# Minibinder substitutions against a chalcone isomerase domain-containing protein

The target is a chalcone isomerase domain-containing protein from Betaproteobacteria.

Target sequence: MQAQEFLDQVHPVSPAWQSQGTGTLTWSVFSVYHATLWTSGPLVLEAGEPANPHFALQFSYLRNVSAESIVEASQREIARLAEPTLEQMQRWEAALRKVMPDAHRGDVLWMIFERGQAVSFHHADGALGRIADPDLAIAMAHIWFHPDCHSQRLRLQLLKET

Starting binder sequence: NLTPSEAQKKEEREDKIDKLQEMLFKTQSAIAKVEALKAANPGKAGEYEKQLQKLRAIKHTLEQMILALQAQ

Computed backbone of the complex, before any changes:
């Protein structure tokens, strides 16, 4: 199934989904995944971040990465960027652990953002869960789009900035 | 297509890389934890920096082992 058909099926939007930039996350000596940004309609930016009411990240994994490693890496970057309370970190970790799968080489994983409201996770084989936590939805998106995120090259690739 | 023998050797190499990758993730997690302890405890920064030097050496060794396997 093509990526646009998948998005149209699991999360229909208006204006229609449009692909934006594609980039690669490199960690240490690995290329970990390719990622593609999708937006409802043309890309809209506020302060260098996607401001569309709906946007999504499509991940194509190049290496095996355990759910534990994905959650830990996500939590570490969130902590650095958002400086959440201990209670927020614990609540967010528990929520992420409920939905995050092990990623295997060749897997496609989706994160679909309802901007400032929720983040939903999908595997190609089905829905993994929706987290209706506005602050977490913002914090998760910041991993890829915050001006100070660690993955600056990937951020620019996703946003198609030269 | 790879021969069966070539396919088996590639699979064994990927298995080794996967194990080293897991060790590398754990080493990086340990580095992050010790960096946080160092930042929270300025009076013990020397002790933590000594630990970090050991962890960074392990990280470097793991990276070199992975690169060597990738070059085969």

All structures and effects described here come from computation, not from experiment.

## Tyr63 and Phe67

Tyrosine in place of Glu63 and phenylalanine in place of Leu67, both in the binder's second helix, are predicted to weaken binding. Neither this design nor the starting reference docks convincingly, so contacts offer no explanation.

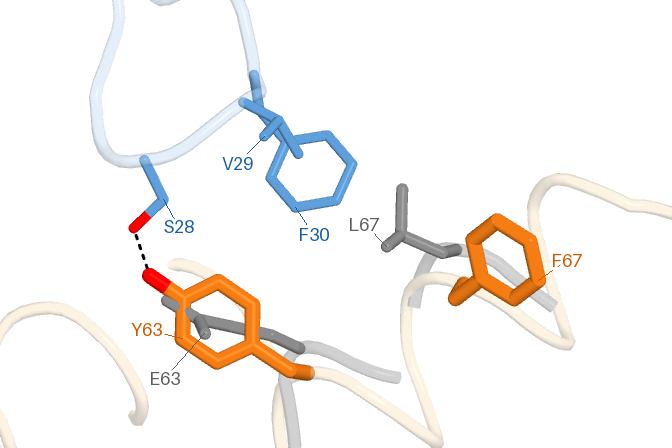
Binder Tyr63 and Phe67 with target Ser28, Val29 and Phe30, showing old side chains in gray, new ones in orange and target residues in blue. These views use one predicted model apiece and draw its polar contacts as dashes; the text goes by what most predictions agree on, which may be fewer bonds.

## Gly25, Phe66, Met67 and Glu70

Glycine in place of binder Phe25, phenylalanine in place of Ile66, methionine in place of Leu67 and glutamate in place of Gln70 are predicted to be deleterious. The binder's placement remains uncertain.

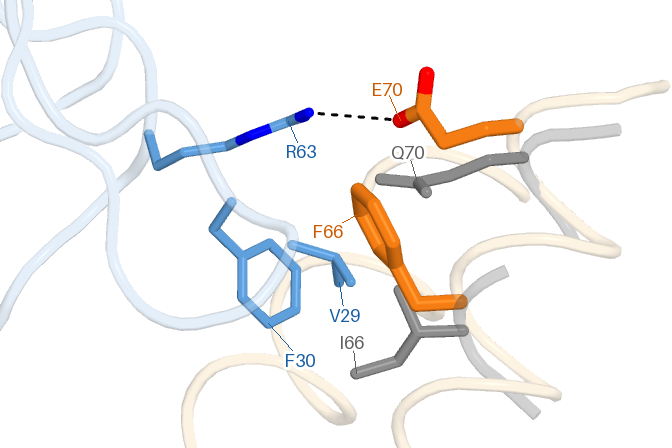
Binder Phe66 and Glu70 with target Val29, Phe30 and Arg63.

## Tyr17, His24 and Met67

With tyrosine in place of binder Ile17, histidine in place of Leu24 and methionine in place of Leu67, binding is predicted to weaken. Again, there is no reliable interface to interpret.

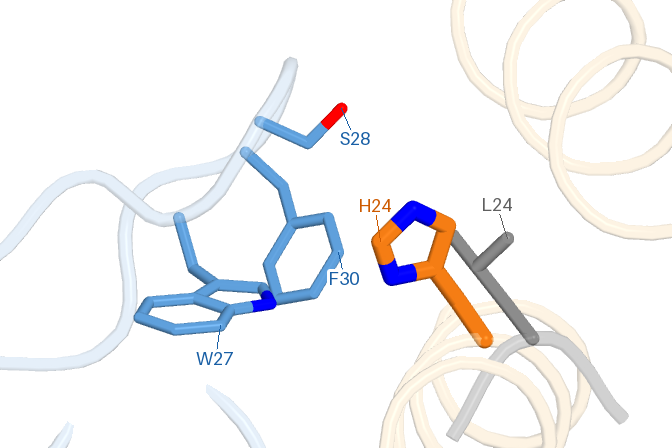
Binder His24 with target Trp27, Ser28 and Phe30.

## Ile24, Asp25, Phe63 and Ile67

This design has isoleucine in place of both binder Leu24 and Leu67, aspartate in place of Phe25 and phenylalanine in place of Glu63. It is predicted to be deleterious, and its position is also unresolved.

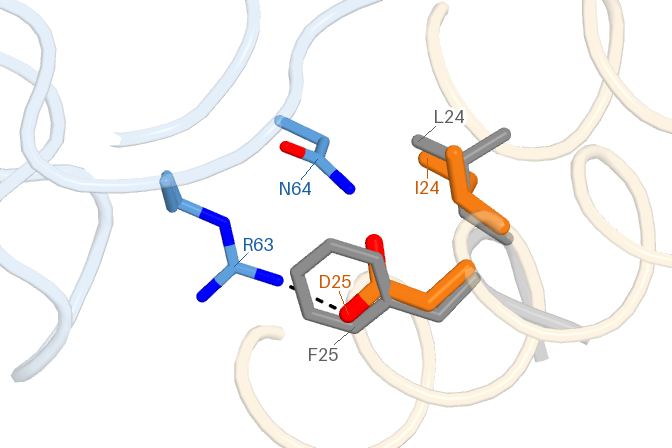
Binder Asp25 and Ile24 with target Arg63 and Asn64, the old binder overlaid on the new pose.

## Gly21, Ile24 and Asn25

Glycine in place of Gln21, isoleucine in place of Leu24 and asparagine in place of Phe25, all in the binder's first helix, are predicted to strengthen binding greatly. A well-defined interface appears. Asn25 rests against target Trp27 and hydrogen-bonds to target Arg76 and the Ser69 backbone, while Gly21 and Ile24 only graze target Phe30 and Ser28, respectively. The small amide plausibly anchors the helix, though no substitution is tested alone. This design becomes the reference.

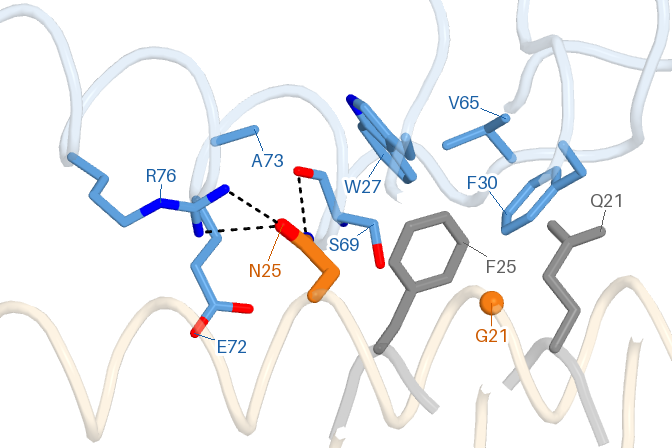
Binder Asn25 and Gly21 with target Trp27, Phe30, Ser69 and Arg76.

## Asp22 and Lys70

Aspartate in place of binder Glu22 and lysine in place of Gln70 are predicted to weaken binding. Asp22 keeps hydrogen bonds to target Ser66 and Ser69 but, perhaps being too short, misses the Ser66 backbone. Lys70 gains a hydrogen bond to the backbone of target Val29, yet binder Asp15 and Asp18 lose their salt bridges to target Arg105.

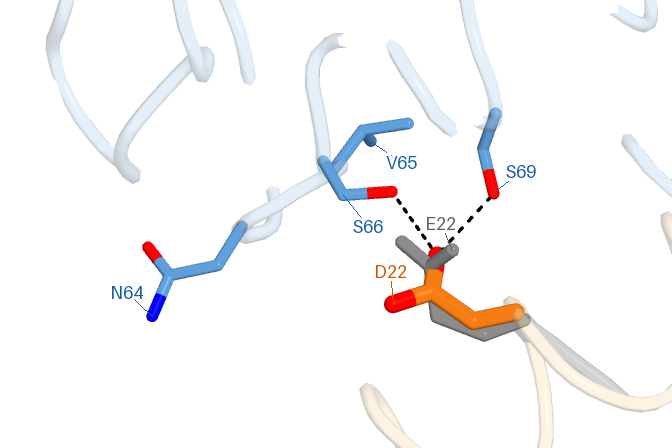
Binder Asp22 with target Ser66 and Ser69.

## Phe32 and Phe66

Phenylalanine in place of both binder Ala32 and Ile66 is predicted to be strongly deleterious. Both rings keep the earlier packing, and Phe32 also reaches target Ala79, but binder Lys26 loses its salt bridge to target Glu72. Crowding is possible, though the contacts hardly explain so large an effect.

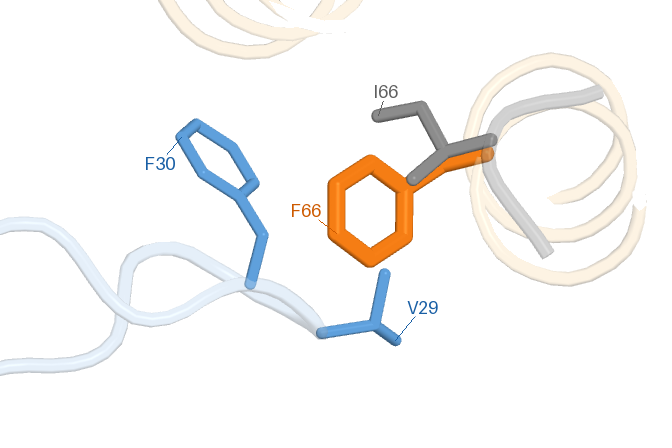
Binder Phe66 with target Val29 and Phe30.

## Tyr11 and Trp29

With tyrosine in place of binder Glu11 and tryptophan in place of Ser29, binding is predicted to weaken sharply. Tyr11 gives up a salt bridge to target Arg105. Trp29 trades hydrogen bonds to target Glu72 and Arg76 for packing on Gln75 and Arg76. These charged sites seem to prefer polar partners to aromatic bulk.

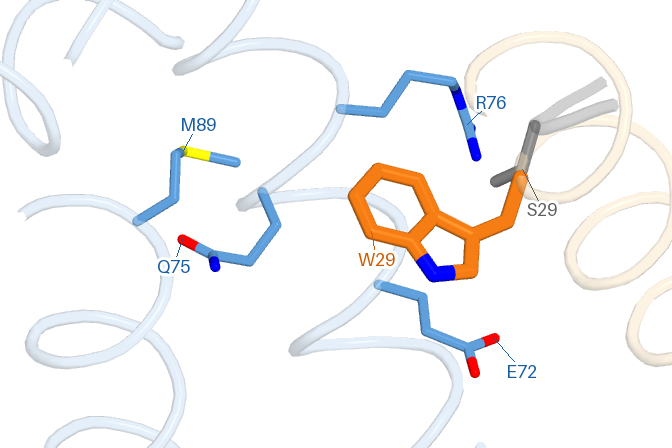
Binder Trp29 with target Glu72, Gln75 and Arg76.

## Leu11 and Ala17

Leucine in place of binder Glu11 and alanine in place of Ile17 are predicted to be deleterious. Uncharged Leu11 cannot pair with target Arg105, and little Ala17 only brushes target Arg63, where isoleucine packs. Binder Glu14 switches its salt bridge from target Arg63 to Arg105, which binder Asp15 releases.

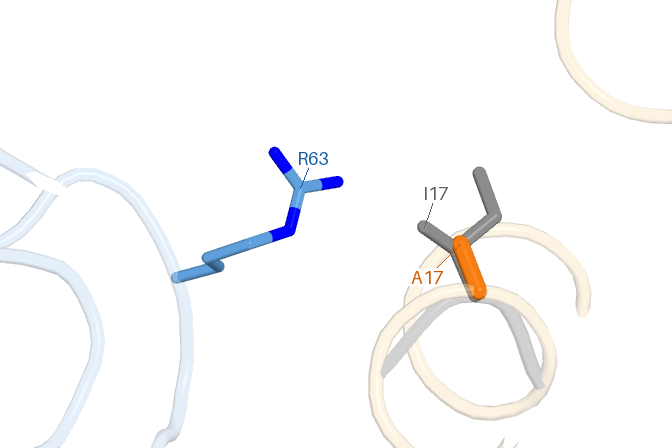
Binder Ala17 with target Arg63.

## Asn22, Lys23, Leu28 and Thr29

This design has asparagine in place of binder Glu22, lysine in place of Met23, leucine in place of Gln28 and threonine in place of Ser29. It is predicted to strengthen binding and becomes the reference.

Leu28 keeps contact with target Arg76 and adds Trp27, while binder Ile24 and Ile17 now pack against target Trp27 and Phe30, respectively. Thr29 preserves the hydroxyl's hydrogen bonds, Asn22 retains only target Ser69, and Lys23 has no lasting contact. Better cover of the aromatic rings may account for the gain.

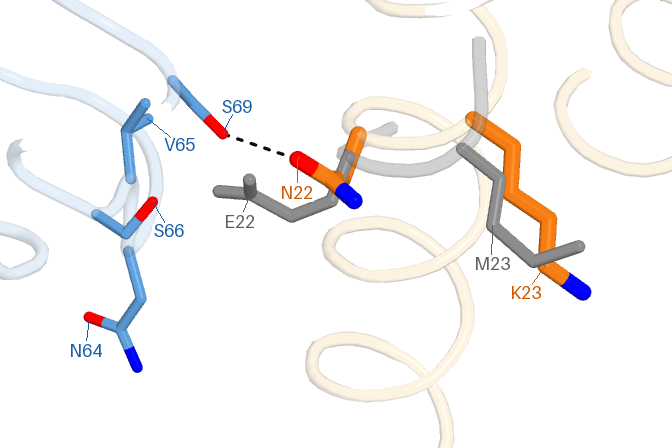
Binder Asn22 and Lys23 with target Ser66 and Ser69.

## Tyr14, Lys28 and Met63

Tyrosine in place of binder Glu14, lysine in place of Leu28 and methionine in place of Glu63 are predicted to weaken binding severely. The binder no longer docks reliably. The substitutions remove the partners of target Arg63 and Ser28 and put a positive charge where leucine meets target Arg76. Any of these could contribute.

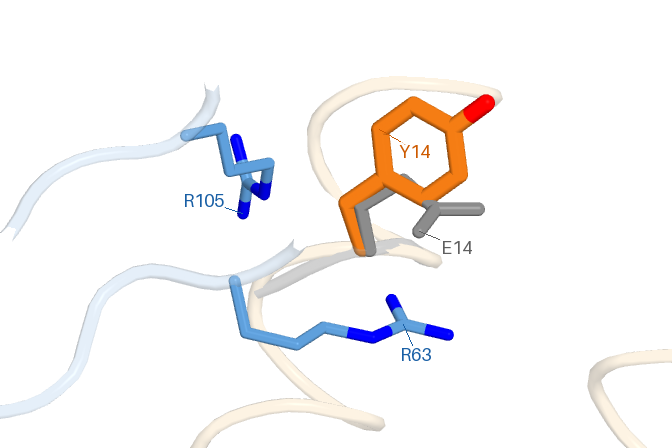
Binder Tyr14 with target Arg63 and Arg105, overlaid on the reference pose.

## Gln28, Glu39, Ile54 and Gln67

Glutamine in place of both binder Leu28 and Leu67, glutamate in place of Ala39 and isoleucine in place of Lys54 are predicted to be strongly deleterious. Gln28 and binder Ile24 both lose target Trp27, and binder Ile17 loses target Phe30. Gln67 packs on target Val29, while Glu39 and Ile54 make no stable contact. The result again suggests that nonpolar cover of the rings matters.

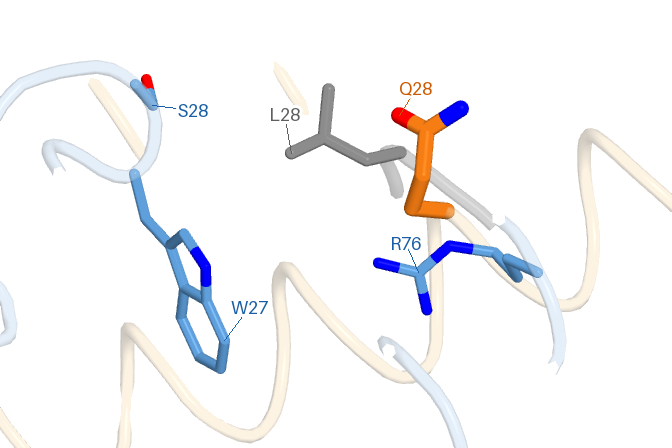
Binder Gln28 with target Trp27, Ser28 and Arg76.

## Leu21 and Asp41

Leucine in place of binder Gly21 and aspartate in place of Asn41 are predicted to be neutral, so the reference stands. Leu21 packs against target Trp27, Phe30 and Arg63, but binder Ile17 and Ile24 lose some packing, perhaps cancelling the gain. Asp41, in a loop, does not engage the target.

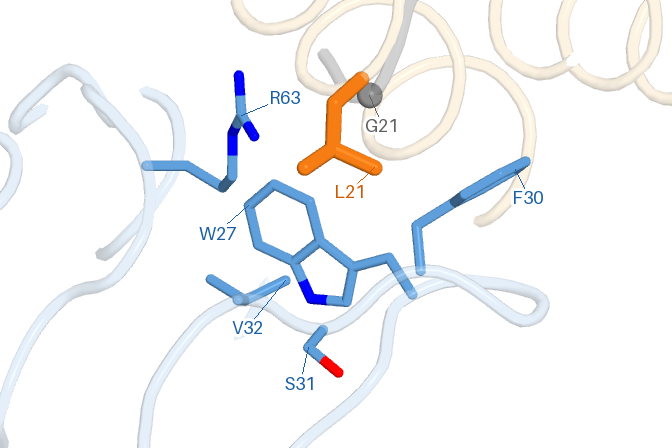
Binder Leu21 with target Trp27, Phe30 and Arg63.

## Glu22 and Gln65

With glutamate in place of binder Asn22 and glutamine in place of Met65, binding is predicted to strengthen, and this design becomes the reference. Glu22 keeps target Ser69 and recovers hydrogen bonds to the side chain and backbone of target Ser66. As Gln65 has no steady contact, glutamate's longer reach is the likelier cause.

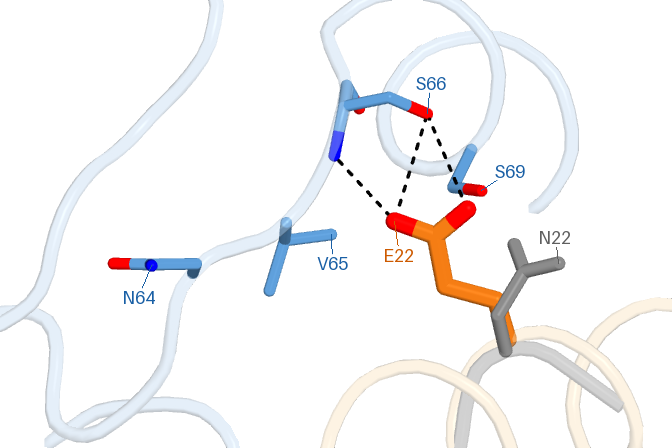
Binder Glu22 with target Ser66 and Ser69.

## Glu15, Leu21, Ser29 and Ser32

Glutamate in place of binder Asp15, leucine in place of Gly21 and serine in place of both Thr29 and Ala32 are predicted to leave binding about unchanged. The reference is kept. Both serines preserve the existing contacts. Leu21 adds packing on target Phe30 and Arg63, possibly offsetting the salt bridges that binder positions 15 and 18 lose with target Arg105.

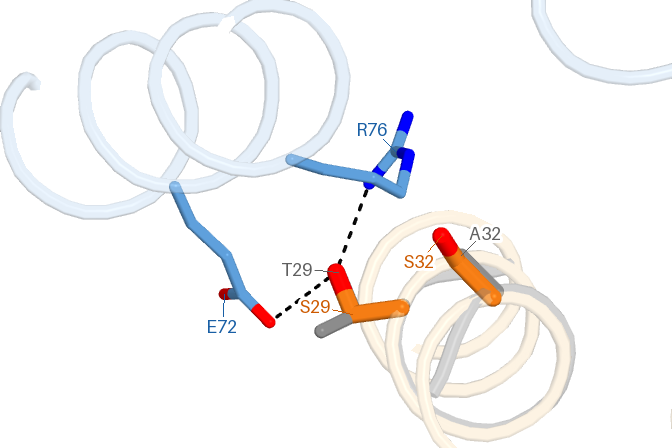
Binder Ser29 and Ser32 with target Glu72 and Arg76.

## Glu26 and Phe28

Glutamate in place of binder Lys26 and phenylalanine in place of Leu28 are predicted to weaken binding. The charge reversal removes a salt bridge to target Glu72. Phe28 keeps leucine's contacts and adds target Ser28, but binder Ile24 loses target Trp27, perhaps displaced by the larger ring.

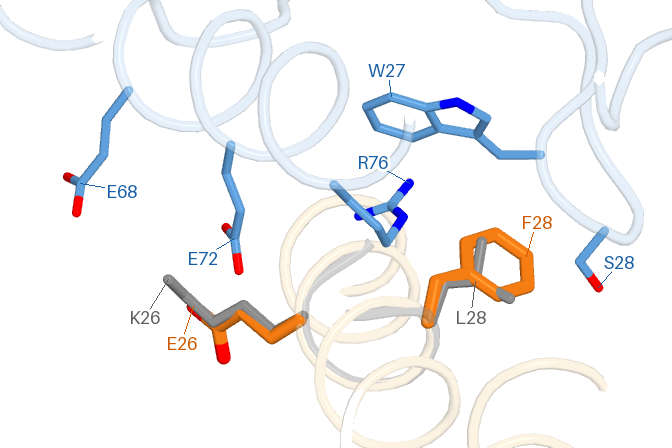
Binder Phe28 and Glu26 with target Trp27, Ser28, Glu72 and Arg76.

## Asp14, Asn24 and Asp28

Aspartate in place of both binder Glu14 and Leu28, with asparagine in place of Ile24, is predicted to be deleterious. Asp14 still pairs with target Arg63 but loses a backbone hydrogen bond to Arg105. Neither Asn24 nor Asp28 packs on target Trp27, consistent with that ring favoring nonpolar neighbors.

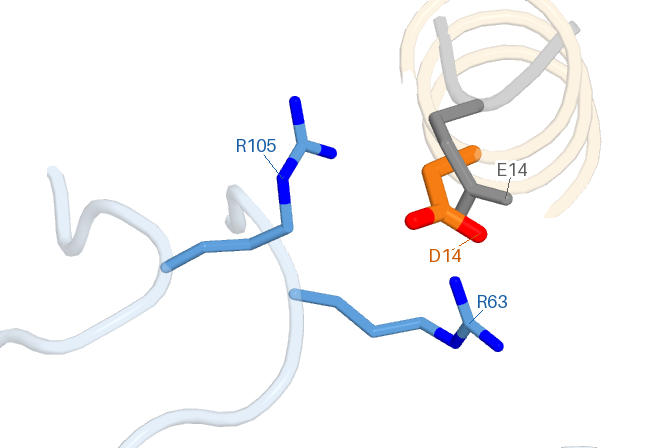
Binder Asp14 with target Arg63 and Arg105.

## Lys14 and Val25

With lysine in place of binder Glu14 and valine in place of Asn25, binding is predicted to weaken. Lys14 forfeits the salt bridge to target Arg63 and brings a like charge near Arg105. Val25 packs on target Trp27 and Ser69 but makes none of asparagine's hydrogen bonds. Both losses probably count.

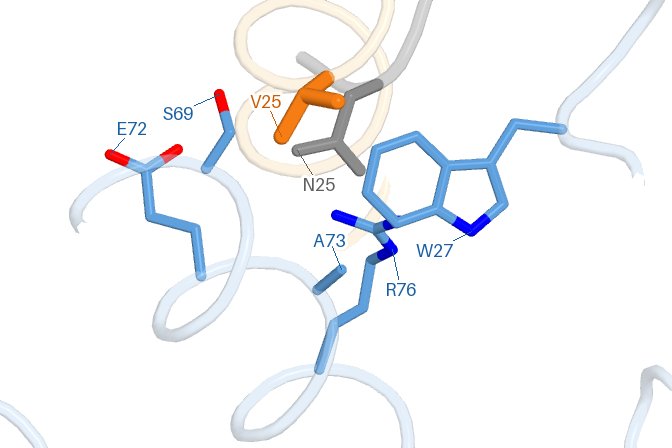
Binder Val25 with target Trp27, Ser69 and Arg76.

## Gln63 and Leu66

Glutamine in place of binder Glu63 and leucine in place of Ile66 are predicted to be deleterious. Gln63 loses the hydrogen bond to target Ser28 and the packing on Ser28 and Val29, while Leu66 keeps target Phe30 but not Val29. The second helix apparently holds this loop less well, and binder Asp15 and Asp18 also release target Arg105.

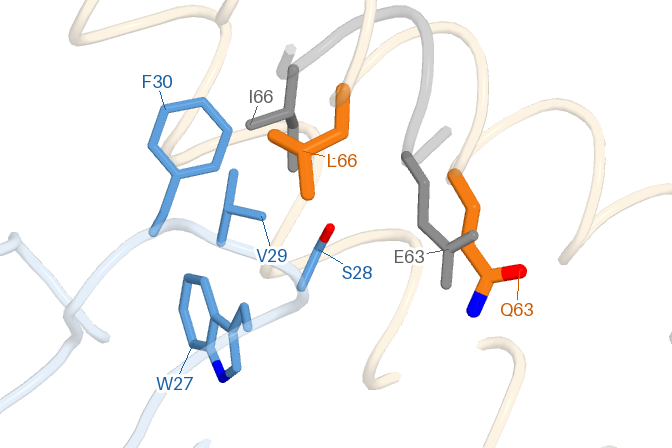
Binder Leu66 and Gln63 with target Ser28, Val29 and Phe30.

## Final design and target preferences

The best design is the reference that introduces Glu22 and Gln65. It also carries Gly21, Lys23, Ile24, Asn25, Leu28 and Thr29, and is predicted to bind far more strongly than the start.

Final binder sequence: NLTPSEAQKKEEREDKIDKLGEKINKTLTAIAKVEALKAANPGKAGEYEKQLQKLRAIKHTLEQQILALQAQ

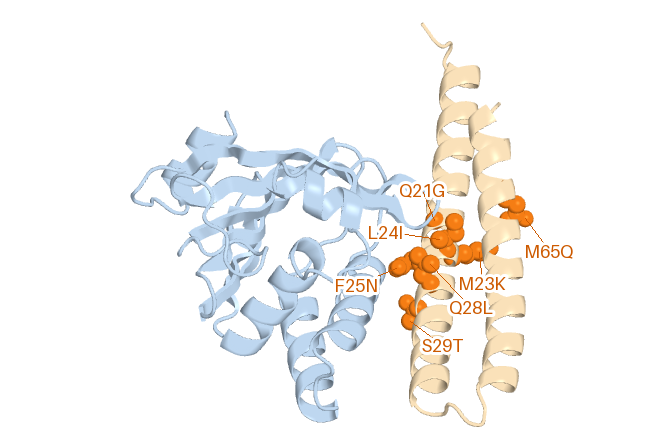
The final complex, with the target pale blue, the binder pale orange and side chains that differ from the start as orange spheres.

The predictions favor a first helix that changes chemistry along its length. Acidic binder residues at 11, 14, 15 and 18 meet target Arg63 and Arg105. Aliphatic Ile17, Ile24 and Leu28 cover target Phe30 and Trp27. Binder Glu22 hydrogen-bonds to target Ser66 and Ser69, and Asn25 to target Ser69 and Arg76. Binder Lys26 pairs with target Glu72, serine or threonine at 29 bridges target Glu72 and Arg76, and a small residue at 32 lies against that arginine. Position 21 accepts glycine or leucine. On the second helix, Glu63 and Ile66 hold target Ser28, Val29 and Phe30.

Because the substitutions come in groups, individual preferences remain inferences. The predictions argue against removing the acids at binder 11, 14 or 63, reversing the charge at 26, putting polar residues at 24 or 28, losing the amide at 25, and placing bulky aromatics at 29, 32 or 66.